Q: The target is a TfoX N-terminal domain-containing protein from Bacillota.

Target sequence: MFSSKKEIDYKRLKKDLINEYGAQMVSFSGVFGFLDMCKVEDASNEQLLELAKKEHFNLKKYMK

Starting nanobody, numbered sequentially: QVQLQESGGGLVQPGGSLRLSCAASGYDARVDIMNWVRQAPGEGREWVSGIFLKSGSTYYADSVKGRFTIARDNVKNTLYLLMDSLKSDDTAVYYCARFTIPRDTGEAYGYWGQGTQVTVSS

Predicted complex (target, then binder):
């Protein structure tokens, strides 16, 4: 049940993706978390959705 | 060569404040993110806050949002963590961590300081 972009709180999604990649960045394999954090910084709303899917986020949490 | 040196840790009562500093030196980098990371005894590392040096964008873990502020001094190349409303579970060693993509290699690297102890207890 993928909703329209209008219903998703992209600001909160971006913040939570940054937190996720921050957590990965401080692990033993931290460079990969860093690279993904860089992608989030400049991401469009569509790119944020792609990253959220890759990280297995529950997008229902971000519906307004 | 990238060098990171933290200072400003100490013993403080709950509700108190501290300012941590991280003196940073290094080379020209295409992407550069400086971070504060903490580790309590017997715990894993917790990412606390980060700043993209080029854009100035700042980010915070939910556990510290509203209480901590990351800032930098562009003239001194110094990163700060301003810590307000400290709680006992903020007790940890705080590390400055820098992740870069140098212009010359294009490869991503992570660098860590030695850490500074923050103890919050009554």
């Amino acid at each position: 049940m993928f909703s329209s972009k209008k219903e998703i709180d992209y600001k909160r999604l971006k913040k939570d993706l940054i937190n996720e990649y921050g957590a990965q960045m401080v692990s033993f394999s931290g460079v990969f978390g860093f690279l993904d954090m860089c992608k989030v910084e400049d991401a469009s709303n569509e790119q944020l959705l792609e990253l959220a899917k890759k990280e297995h986020f529950n997008l229902k949490k971000y519906m307004k | 060569q990238v060098q990171l040196q933290e200072s400003g840790g100490g013993l403080v009562q709950p509700g108190g404040s501290l300012r941590l500093s991280c003196a940073a030196s290094g080379y020209d980098a295409r992407v550069d993110i400086m971070n504060w990371v903490r580790q309590a005894p017997g715990e894993g590392r917790e990412w606390v806050s980060g700043i993209f040096l080029k854009s100035g964008s700042t980010y915070y873990a939910d556990s510290v949002k509203g209480r901590f502020t990351i800032a930098r001094d562009n003239v001194k190349n110094t990163l700060y963590l301003l810590m307000d409303s400290l709680k006992s579970d903020d007790t940890a060693v705080y590390y400055c961590a820098r992740f870069t993509i140098p212009r010359d290699t294009g490869e991503a690297y992570g660098y860590w300081g030695q850490g500074t102890q923050v103890t919050v207890s009554s």

A: The structures and binding effects discussed here are model predictions, so experiments might show something different.

Q: The first step makes binder edits V31I, T100I and P102G. V31 rests against target F34, T100 grazes it, and P102 has no steady contact. What happens?

A: Predicted affinity decreases, so the start remains the template, the best design so far. Binder I31 loses the F34 contact, while I100 and G102 add nothing. Replacing rigid proline with glycine may loosen CDR3.

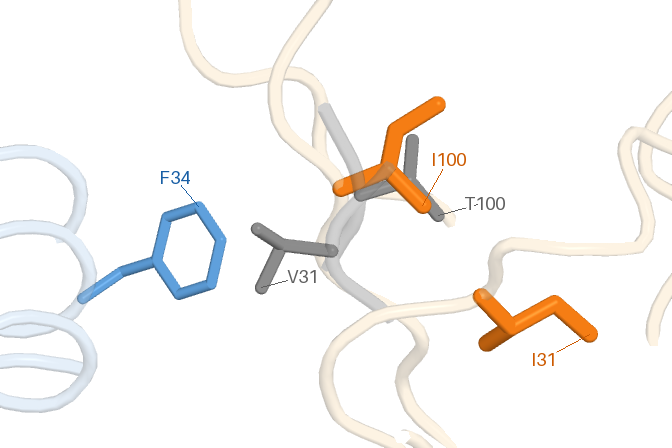
V31I and T100I near target F34, with the old binder overlaid on the new pose, old side chains gray, new ones orange and target residues blue. Dashes in these pictures mark polar contacts in a single prediction; the text counts only contacts that most of the models share.

Q: What about V31M, Y59H and I101S? Binder V31 and I101 touch target F34, while Y59 lies against target I18 and hydrogen-bonds to E41.

A: Predicted binding is greatly reduced. No reliable pose emerges, so new contacts are unknown, but serine and histidine may offer too little hydrophobic surface.

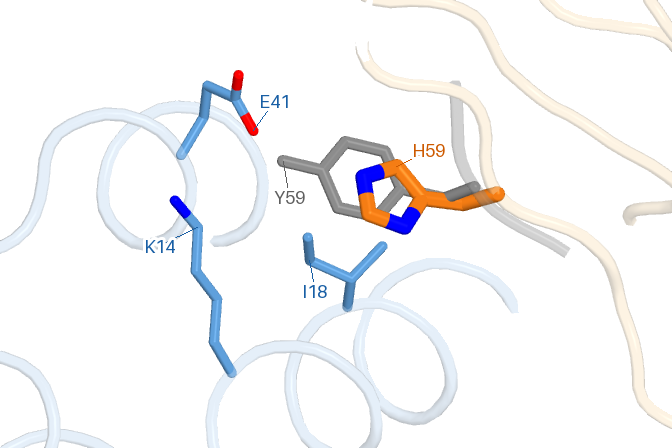
Y59H with target K14, I18 and E41.

Q: And I33V, S57N and Y59K? Binder I33 touches target F34 and M37; S57 and Y59 hydrogen-bond to target E41.

A: These are predicted to be very harmful, and the binder's placement becomes uncertain. Lysine could pair with glutamate, but may be a poor substitute for a ring against target I18.

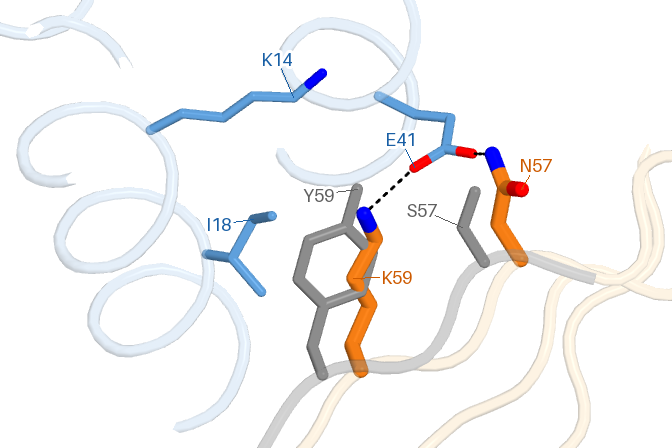
Y59K and S57N with target K14, I18 and E41.

Q: Next are I33L, S57V and F99W. Binder I33 meets target F34 and M37, S57 bonds to E41, and F99 in CDR3 touches target M25 and F34. How do they fare?

A: Predicted affinity increases, and this becomes the template. L33 contacts target M25 and F34, as does W99, which also reaches target G30 and V31. That broader coverage may outweigh the hydrogen bonds to E41 lost at binder positions 57 and 59, though no edit is isolated.

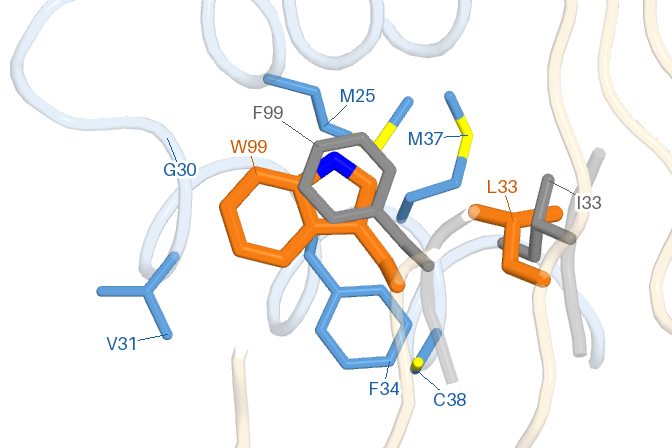
F99W and I33L with target M25, G30, V31, F34 and M37.

Q: What do F52Y, Y59W and A108Y do? Binder F52 touches target M37, C38 and E41, Y59 touches I18, and A108 touches F34.

A: They are predicted to impair binding severely, and the template stays. There is no dependable structure, but every edit adds bulk, so crowding is plausible.

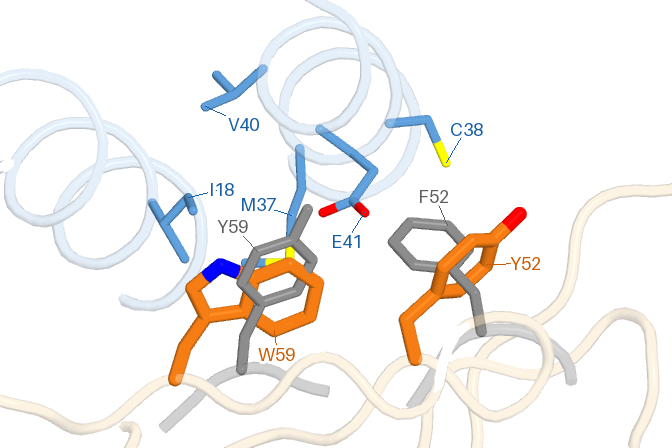
Y59W and F52Y with target I18, M37, C38 and E41.

Q: How about L33V and I101V? Both binder residues contact target F34, and L33 also meets M25.

A: Predicted affinity decreases sharply, leaving no trustworthy pose. The shorter valines may fail to fill the space around F34.

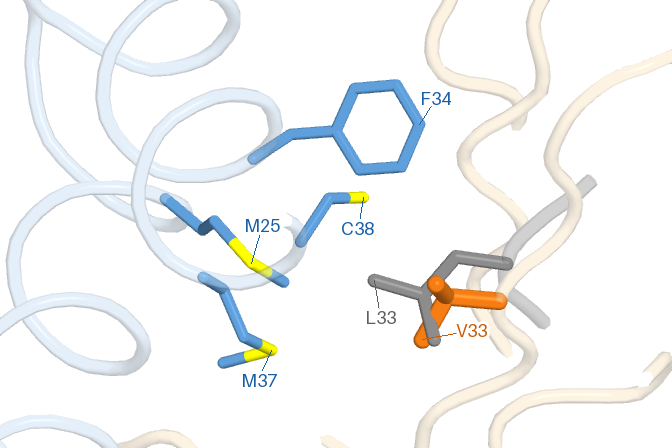
L33V with target M25, F34, M37 and C38.

Q: And V31I with T100V? Binder V31 sits against target F34, which T100 only brushes.

A: Predicted binding is essentially unchanged, so the template is kept. I31 touches target F34 and C38, while V100 stays peripheral. This suggests the first step's loss involves P102G or T100I rather than V31I alone.

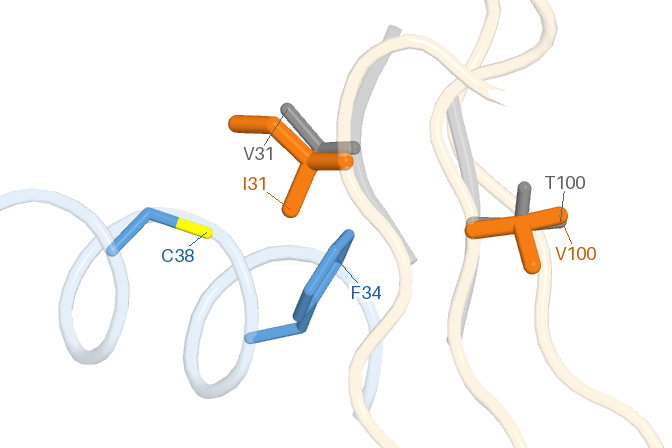
V31I and T100V with target F34 and C38.

Q: The next step combines F52G, Y59H and W99F. Binder F52 covers target M37, C38 and E41, Y59 meets I18, and W99 spans target M25, G30, V31 and F34. The result?

A: The combination is predicted to be highly damaging. No clear binding arrangement remains. All three side chains shrink, with glycine removing a whole ring, which probably leaves gaps.

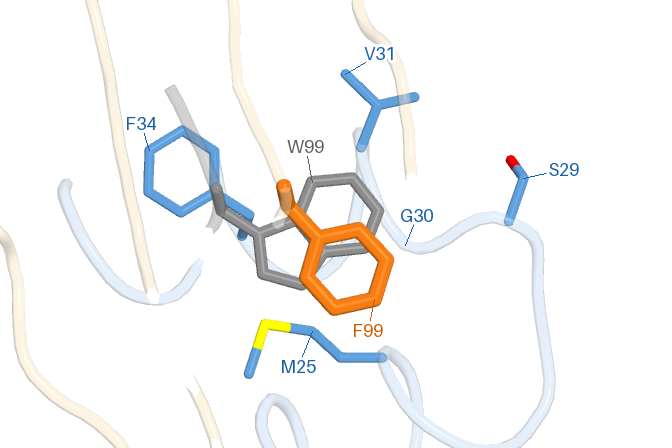
W99F with target M25, G30, V31 and F34.

Q: What about N35Y and W99Y? Binder N35, in CDR1, just grazes target M25, and W99 covers target M25, G30, V31 and F34.

A: The pair is predicted to improve binding and joins the template. Y35 lies against target M25 and V26. Y99 keeps tryptophan's partners and adds a hydrogen bond to the backbone of target V31, while binder W47 gains one to target N19. Both added packing and polar anchoring may contribute.

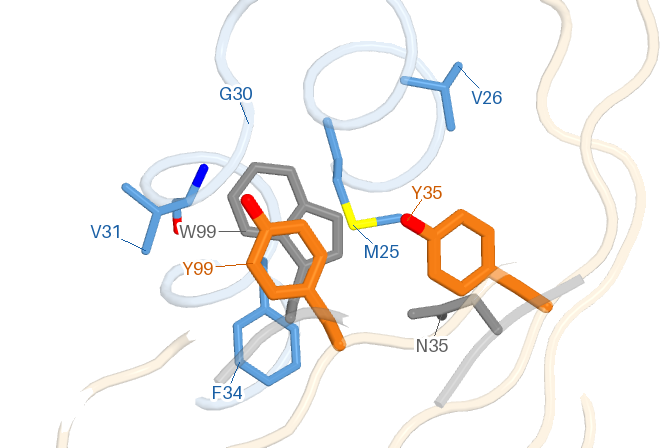
W99Y and N35Y with target M25, V26, G30, V31 and F34.

Q: Then Y35N, Y99M and T100V? Binder Y35 and Y99 make the contacts just described, and T100 skims target F34.

A: Predicted binding is reduced, so the tyrosines stay. N35 touches target M25 but not V26, and M99 loses target G30 and the backbone hydrogen bond. Since T100V appears tolerated alongside V31I, losing the tyrosines is the likelier cause.

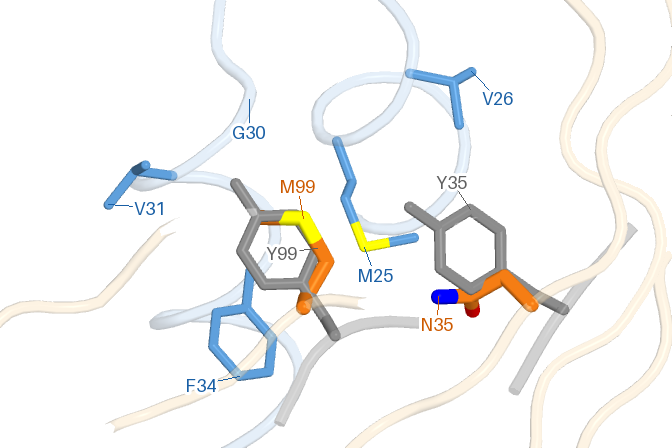
Y99M and Y35N with target M25, V26, G30, V31 and F34.

Q: What does S55Q do alone? Binder S55, in CDR2, hydrogen-bonds to target E41.

A: It is predicted to be very harmful, with no credible pose. Glutamine can also donate hydrogen bonds, but is probably too long for serine's place.

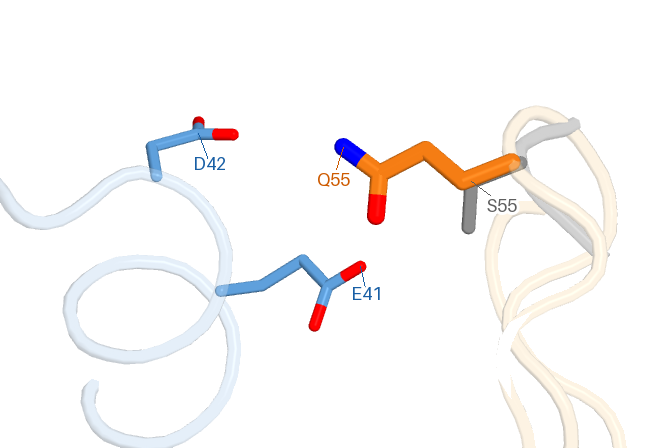
S55Q overlaid on the earlier design's pose, with target E41 and D42.

Q: And V57L? Binder V57 makes only slight contact with target E41.

A: This edit is predicted to be harmless, but brings no clear gain and is not kept. L57 merely brushes target K14 and E41, so the extra carbon seems to find little to grip.

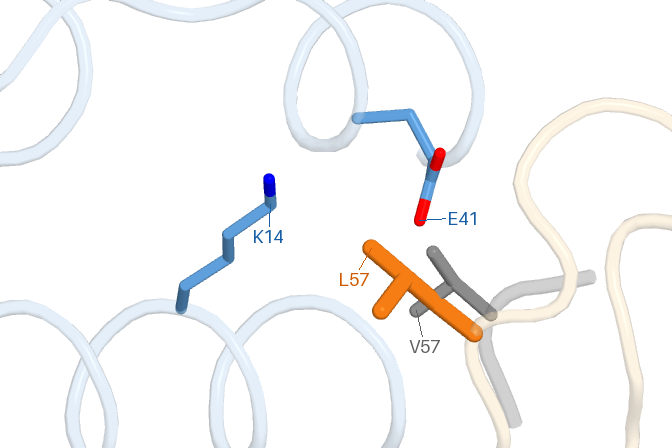
V57L with target K14 and E41.

Q: What about V57S, replacing the same valine beside target E41?

A: Predicted binding is improved, giving a new template. Restoring the starting serine restores its hydrogen bond to E41. A small hydroxyl group apparently suits that carboxylate better than a hydrocarbon does.

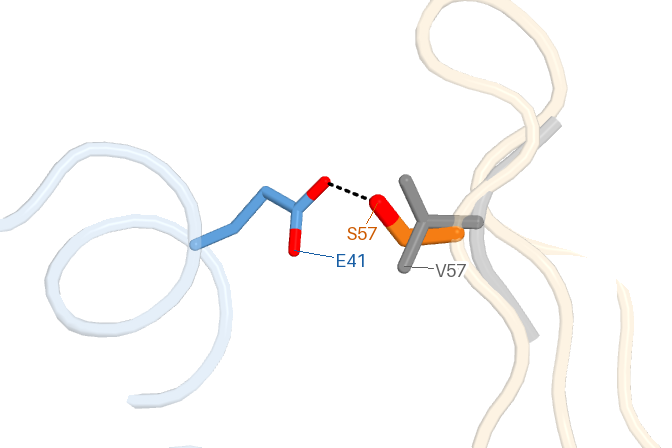
V57S with target E41.

Q: How do Y35S and F52R fare? Binder Y35 contacts target M25 and V26, and F52 contacts target M37 and E41.

A: Predicted affinity decreases steeply, and neither edit is kept. The pose is unresolved. Any attraction between arginine and E41 presumably cannot repay the loss of two aromatic rings.

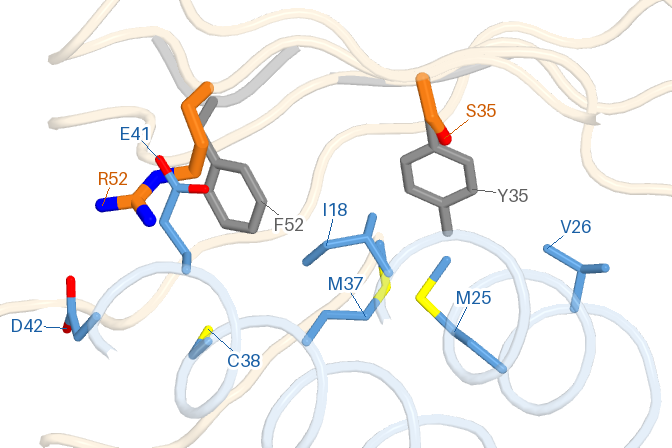
F52R and Y35S overlaid on the earlier design's pose, with target M25, V26, M37 and E41.

Q: And Y59Q with A108Y? Binder Y59 now rests on target K15 and I18 and bonds to E41, while A108 touches target F34.

A: Together they are predicted to impair binding greatly, leaving no reliable contacts to inspect. Glutamine may miss the ring's packing, or tyrosine may crowd F34.

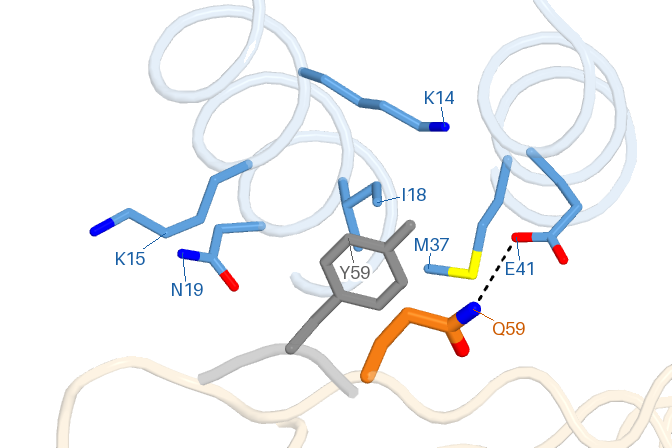
Y59Q with target K15, I18 and E41.

Q: What of L33F, Y59F and I101L? Binder L33 touches target F34 and M37, Y59 engages K15, I18 and E41, and I101 touches F34.

A: These are predicted to be strongly damaging, so the template stands. F33 adds target M25, L101 keeps F34, and F59 keeps its packing but cannot bond to E41. Binder R45 loses its packing against target V26, and W47 loses M25 and M37. The missing hydroxyl may matter, though an earlier step improves despite losing that bond; the bulkier F33 may also shift the fit.

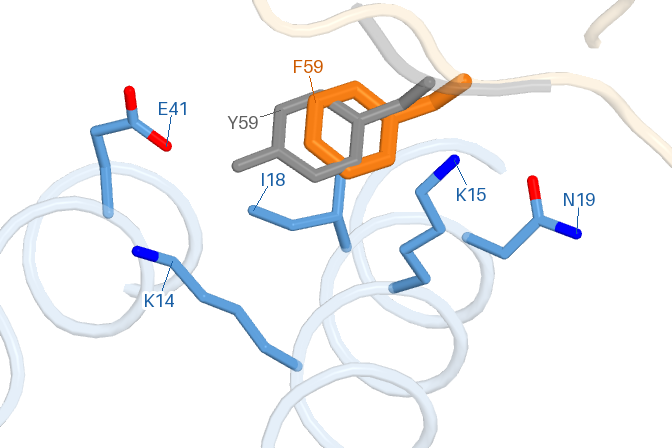
Y59F with target K15, I18 and E41.

Q: Which design ranks highest overall?

A: The template after V57S, which differs from the start by I33L, N35Y and F99Y. Its predicted binding is greatly improved, and its interface is modelled with confidence.

Its sequence: QVQLQESGGGLVQPGGSLRLSCAASGYDARVDLMYWVRQAPGEGREWVSGIFLKSGSTYYADSVKGRFTIARDNVKNTLYLLMDSLKSDDTAVYYCARYTIPRDTGEAYGYWGQGTQVTVSS

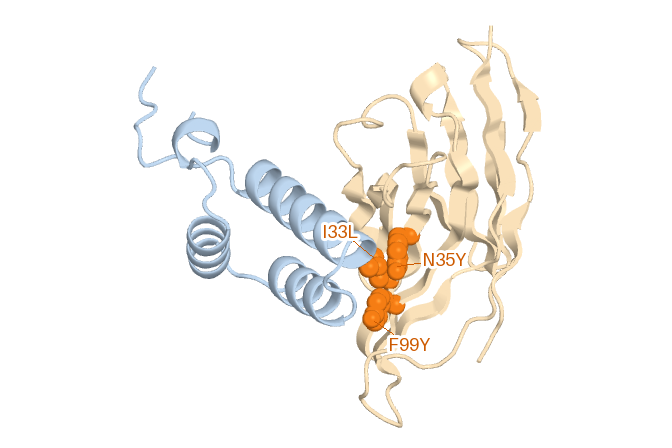
The final complex, with the target pale blue, the binder pale orange and side chains that differ from the start as orange spheres.

Q: What does this target want from a binder?

A: The predictions favor close hydrophobic coverage of target M25, V26, F34 and M37. Tyrosines at binder positions 35 and 99 do well as a pair, with Y99 also bonding to the target backbone. Binder L33, I101 and small A108 surround F34, while aromatic W47 and F52 cover M37. Around target E41, the predictions favor serines at binder positions 55 and 57, each supported by a single edit, and tyrosine at 59.

They disfavor glutamine at 55 and, relative to serine, valine or leucine at 57. Shortening 33 and 101 together, enlarging 108, or replacing F52 or Y59 also looks best avoided, although that evidence comes only from combined edits.